The starting design is a nanobody (VHH) that sits with its CDR3 against a strand of the target, a STAS-like domain-containing protein from Bacteroides.

Starting design: EVQLVESGGGLVQTGDSLRLSCAASGSLTGLEFMAWFRQAPGKQRELVARVYADGSLDYADFAKVRFTISRDTAKQTVYLQMSSLRPEDTAVYYCAVDVWLVLYWGQGTQVTVSS

Target: MYMIKLYDVMSGRDFPDAGRHLHDLMVDNANSDKIIINLDGVSLLPSMFLNVSIGRFIDRYGVEYLKRKISFINITKSQAERMKEYIDRYSN

Numbering runs sequentially along each chain, without an antibody scheme. Structures and changes in binding all come from computation, and none is measured at the bench.

In the binder's CDR3, L101 and L103 form backbone hydrogen bonds with target F72. L101 also packs on target L66, K67 and F72, while W100 rests on target K84, I87 and D88. Binder D98 and R50 make salt bridges to target K34 and D33, respectively. Each step mutates the template, the best design so far.

Step 1, E32->D/D98->Q/L101->P, is predicted to improve binding. Binder Q98 trades the salt bridge for hydrogen bonds to target K34 and the K67 backbone, keeping one to S71. P101 retains the backbone bond to target F72 and shifts toward A80, M83 and K84, while W100 moves onto target L66 and F72. Binder D32 makes no steady contact. The rearranged loop may explain the gain, and all three mutations enter the template.

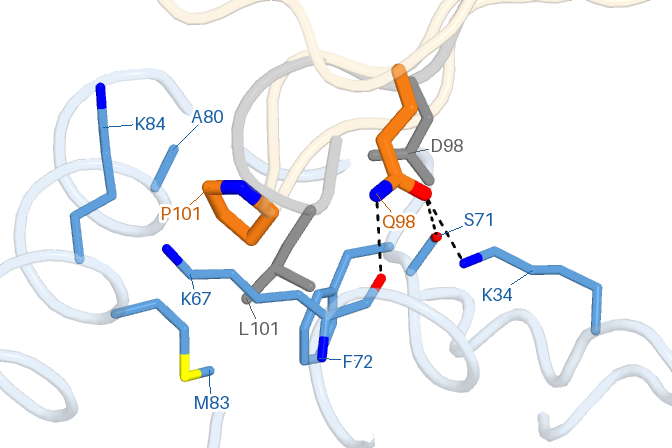
L101->P and D98->Q near target K34, K67 and F72, with old side chains gray, new ones orange and target residues blue. Here and below, any dashes link polar atoms that lie close in one sampled model; the description keeps to bonds found in a majority of the models.

Step 2, P101->A/L103->P, is predicted to bind far more weakly, and no reliable complex emerges. Both binder positions bond to the target F72 backbone in the template. Proline has no amide hydrogen to donate, which could matter at 103, and alanine offers less packing surface at 101.

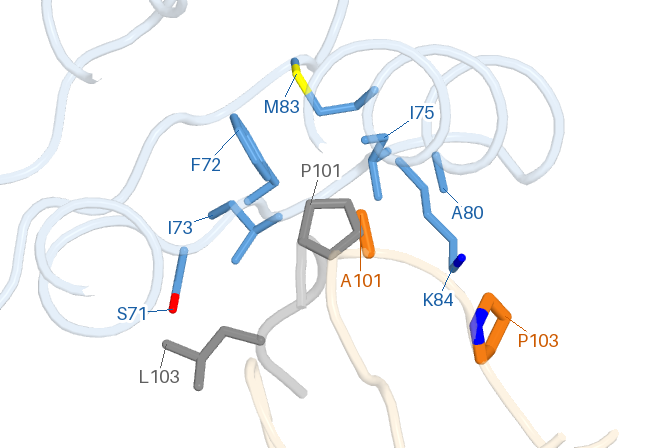
P101->A and L103->P near target S71, F72 and M83.

In step 3, F33->D/P101->T, predicted affinity falls sharply and the placement is uncertain. Binder F33 only grazes target K34 in the template, whereas P101 lies on target F72, A80 and M83, a nonpolar surface that may not suit threonine's hydroxyl.

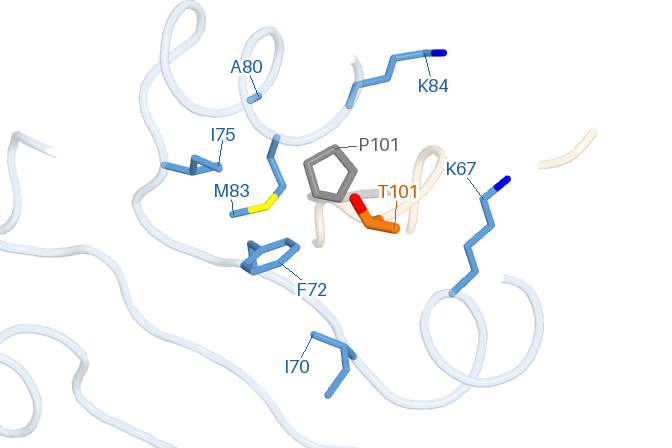
P101->T near target F72, A80 and M83.

Step 4, W100->Y/L103->W, is predicted to impair binding severely, leaving no trustworthy pose. Tyrosine may not reproduce binder W100's broad packing and its hydrogen bond to the target I70 backbone. Tryptophan could also be too bulky where L103 meets target I36 and S71.

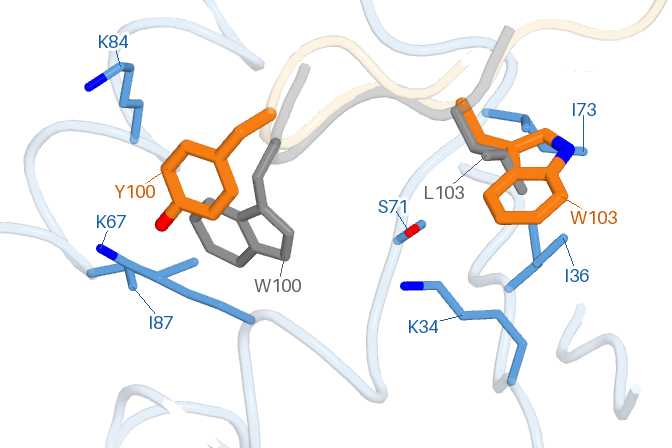
W100->Y and L103->W near target I36, S71 and I87.

With W100->L/P101->L in step 5, predicted affinity drops steeply and the binder cannot be placed with confidence. Leucine at 101 fits in the starting design, so suspicion falls on losing the tryptophan that covers target L66, F72, M83 and I87.

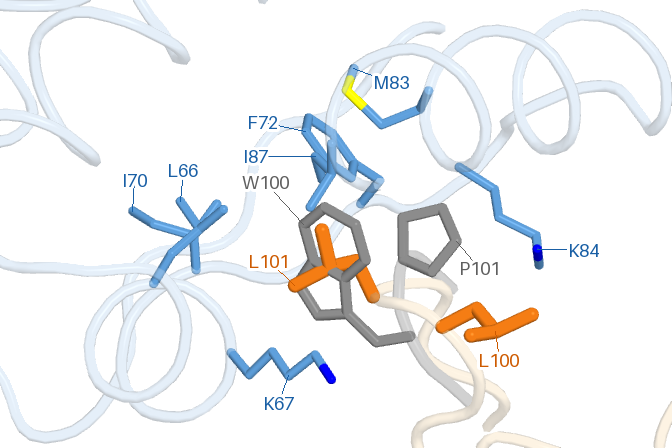
P101->L and W100->L near target L66, F72 and I87.

Step 6, R50->G/Q98->D/P101->N/L103->Y, is predicted to bind much more weakly, with no dependable pose. Binder R50 hardly reaches the target here, and D98 restores a starting residue. The likelier costs are a polar asparagine against target F72 and a large ring beside target I36.

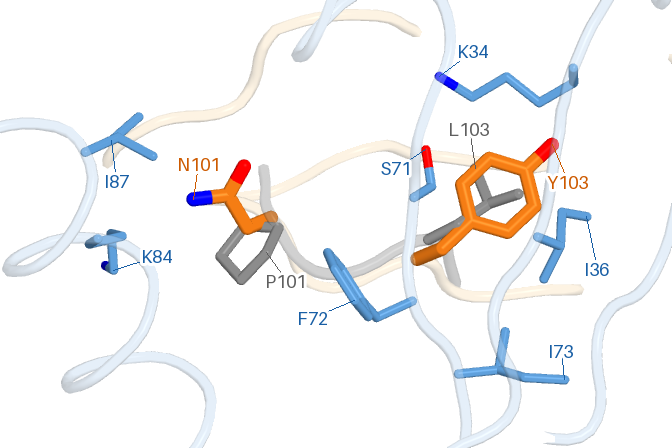
P101->N and L103->Y, overlaid on the template's pose, near target I36, S71 and F72.

Step 7, W100->D/P101->I/V102->L, is predicted to impair binding heavily, and the geometry is unresolved. Aspartate replaces a large ring with a charge on the target's hydrophobic patch, plausibly a costly exchange. The effects of the other two mutations cannot be separated from it.

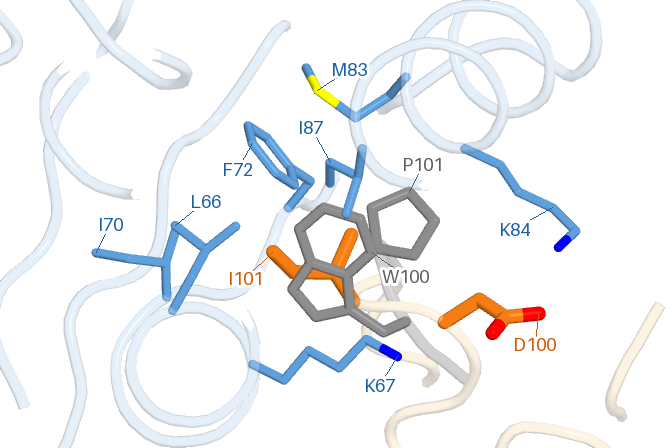
P101->I and W100->D near target L66, F72 and I87.

Step 8, Y52->N/V102->A, is predicted to bind more tightly. Binder position 52 has no steady target contact before or after, and A102 only brushes target F72 and I75, where valine packed on I75. These contacts do not account for the gain. Both mutations are carried forward.

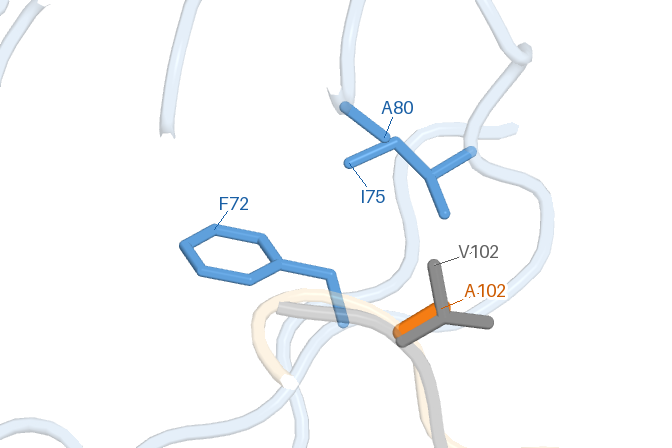
V102->A near target F72, I75 and A80.

For step 9, P101->S/A102->V/L103->V, predicted affinity falls a long way and no clear pose forms. Valine at 102 fits in earlier templates. More probably, serine is too small and polar for target F72 and M83, or the shorter V103 packs poorly along the target strand.

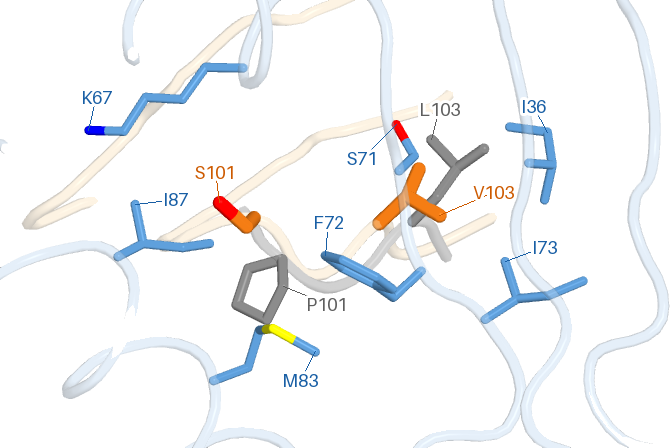
P101->S and L103->V near target I36, F72 and M83.

In step 10, L57->T/D58->Y/V99->I/P101->L, predicted affinity rises greatly. Binder L101 packs on target L66, K67, F72, M83 and I87 and keeps the backbone bond, while W100 leaves target L66 and lies on K84 and I87. Binder Y58 gains contact with target D33, and binder D32 now forms a salt bridge with target K67. T57 and I99 have no steady contacts.

Leucine returns here with W100 intact, unlike in step 5, suggesting that the two work as a pair. No mutation is tested alone, and all four join the template.

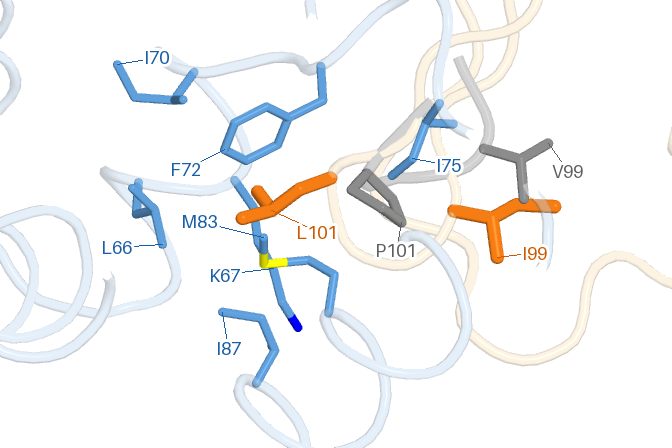
P101->L and V99->I near target L66, F72, M83 and I87.

Step 11, D32->E/Y58->H/L101->F/Y104->G, is predicted to bind far more weakly, without a credible pose. It alters the binder's salt bridge to target K67, its packing on target D33 and its central leucine all at once. Glycine may also loosen CDR3, so the cause remains open.

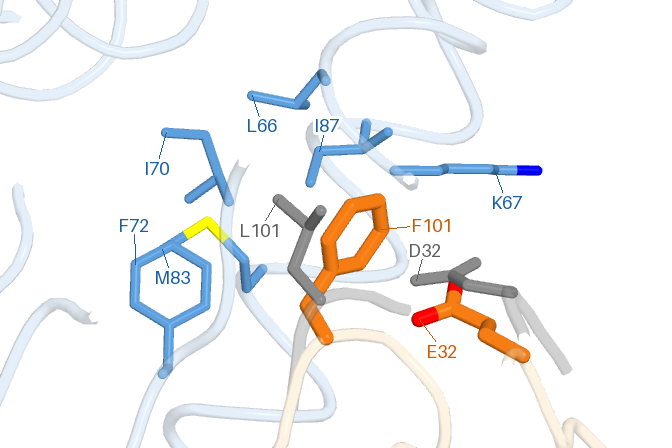
L101->F and D32->E near target L66, K67 and F72.

Step 12, D32->F/R50->G, is predicted to impair binding strongly. Binder F32 packs on target K67 and R68 but cannot form the salt bridge. G50 removes a like-charge approach to target R68, along with the packing there. Binder N52 also loses target R68, and Q98 exchanges its bond to the target I70 backbone for one to K34. Any relief from repulsion appears too small to offset these losses.

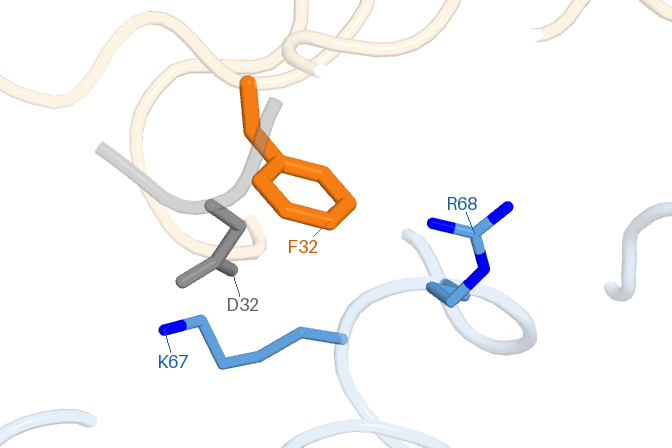
D32->F near target K67 and R68.

After L101->M/L103->F in step 13, predicted affinity is much lower and the pose is in doubt. Both replacements are hydrophobic, so shape may matter as well as polarity where the binder's leucines flank target F72.

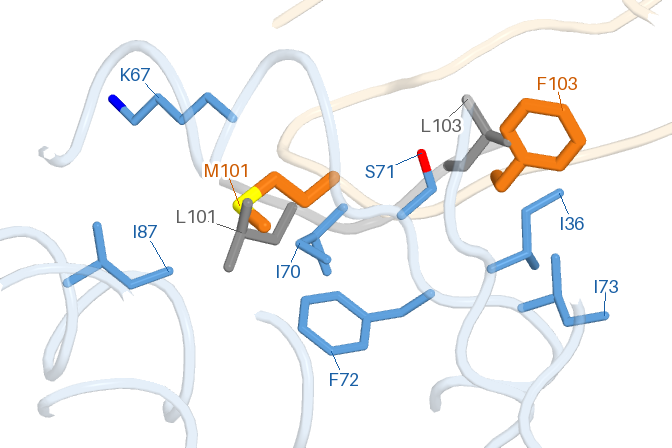
L101->M and L103->F near target S71, F72 and I73.

Step 14, D32->N/L101->R, is predicted to bind much more weakly, with no settled placement. Asparagine removes the charge that pairs with target K67. Arginine would bring a positive charge into the hydrophobic patch beside that same lysine, probably an unfavorable setting.

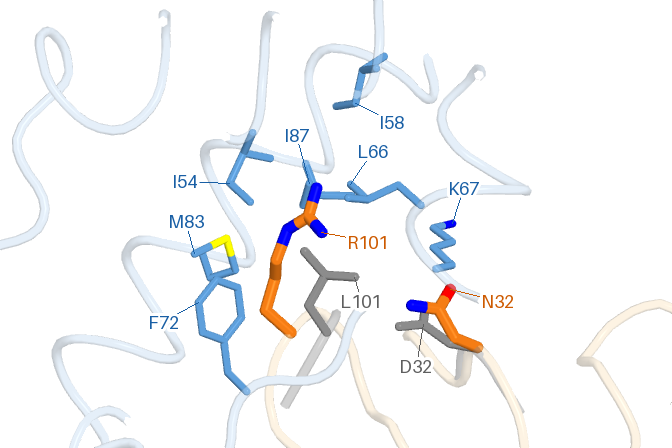
L101->R and D32->N, overlaid on the template's pose, near target L66, K67 and F72.

Step 15, D54->E/L101->D, brings a large fall in predicted affinity and no reliable pose. Glutamate keeps the charge with which binder D54 pairs with target R68. Burying aspartate in place of leucine against target F72 and M83 is the likelier problem.

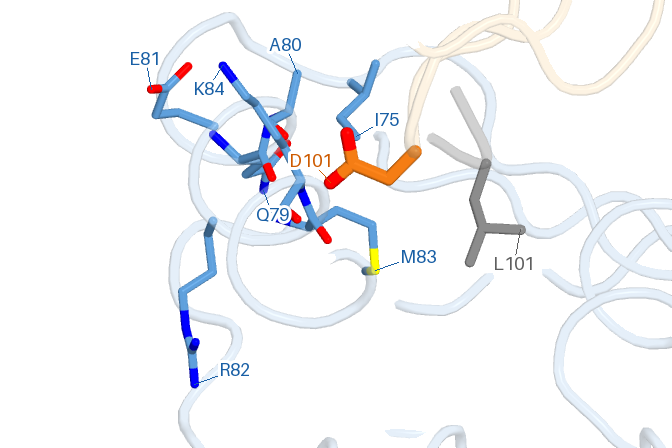
L101->D, overlaid on the template's pose, near target A80, M83 and K84.

Step 16, R50->Q/W100->Q/L103->I, is predicted to impair binding markedly. Binder Q100 keeps target K84 but loses I87, and I103 keeps the backbone bond to target F72 but loses I73. Q50 scarcely reaches target R68, and binder Y58, A102 and W105 also lose contacts. Thinner packing seems to be the cost, even with the backbone bond preserved.

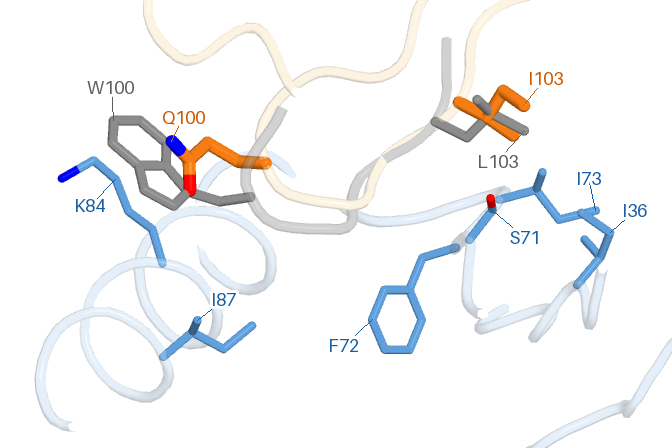
L103->I and W100->Q near target S71, I73, K84 and I87.

Step 17, F33->Q/N52->D/L101->F, is predicted to bind far more weakly. Binder Q33 gains hydrogen bonds to target K34 and the K67 backbone, but D52 only skims target R68 despite its opposite charge. F101 keeps most of leucine's contacts and loses target M83, while binder W100 loses target I87 and Q98 its bond to the target I70 backbone. The larger ring may displace its neighbors.

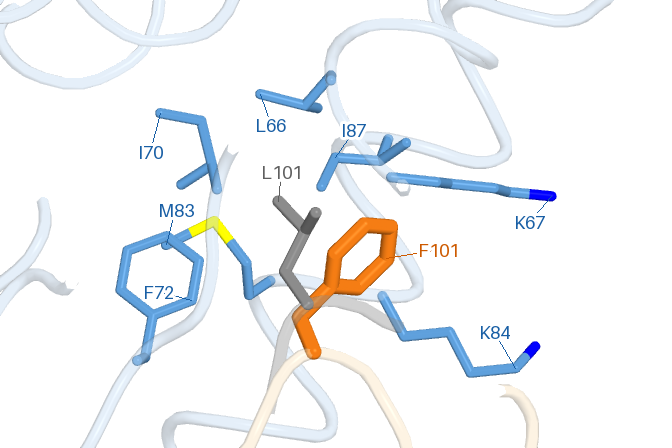
L101->F near target L66, F72, M83 and I87.

The best design is the template from step 10, predicted to bind far more tightly than the start and with a confidently modelled interface. It carries E32->D/Y52->N/L57->T/D58->Y/D98->Q/V99->I/V102->A, with leucine restored at 101.

Final design: EVQLVESGGGLVQTGDSLRLSCAASGSLTGLDFMAWFRQAPGKQRELVARVNADGSTYYADFAKVRFTISRDTAKQTVYLQMSSLRPEDTAVYYCAVQIWLALYWGQGTQVTVSS

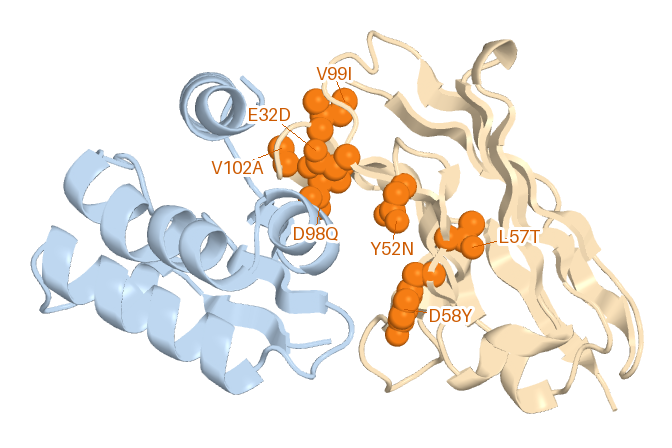
The whole final complex, with the target pale blue, the binder pale orange and side chains that differ from the start as orange spheres.

The predictions favor a CDR3 that bonds to the target F72 backbone through binder positions 101 and 103. Leucine at 101 covers target L66, F72, M83 and I87, though proline also fits in a different loop arrangement. Tryptophan at 100 adds broad packing, leucine at 103 follows target S71 and I73, and alanine suffices at 102. Around this core, they favor glutamine at binder 98 for hydrogen bonds to the target strand, aspartates at 32 and 54 facing target K67 and R68, and tyrosine at 58 against target D33.

They disfavor variants that replace W100 or L103, put polar, charged or aromatic side chains at 101, or remove the charge at 32. Because every step combines mutations, each of these preferences is an inference.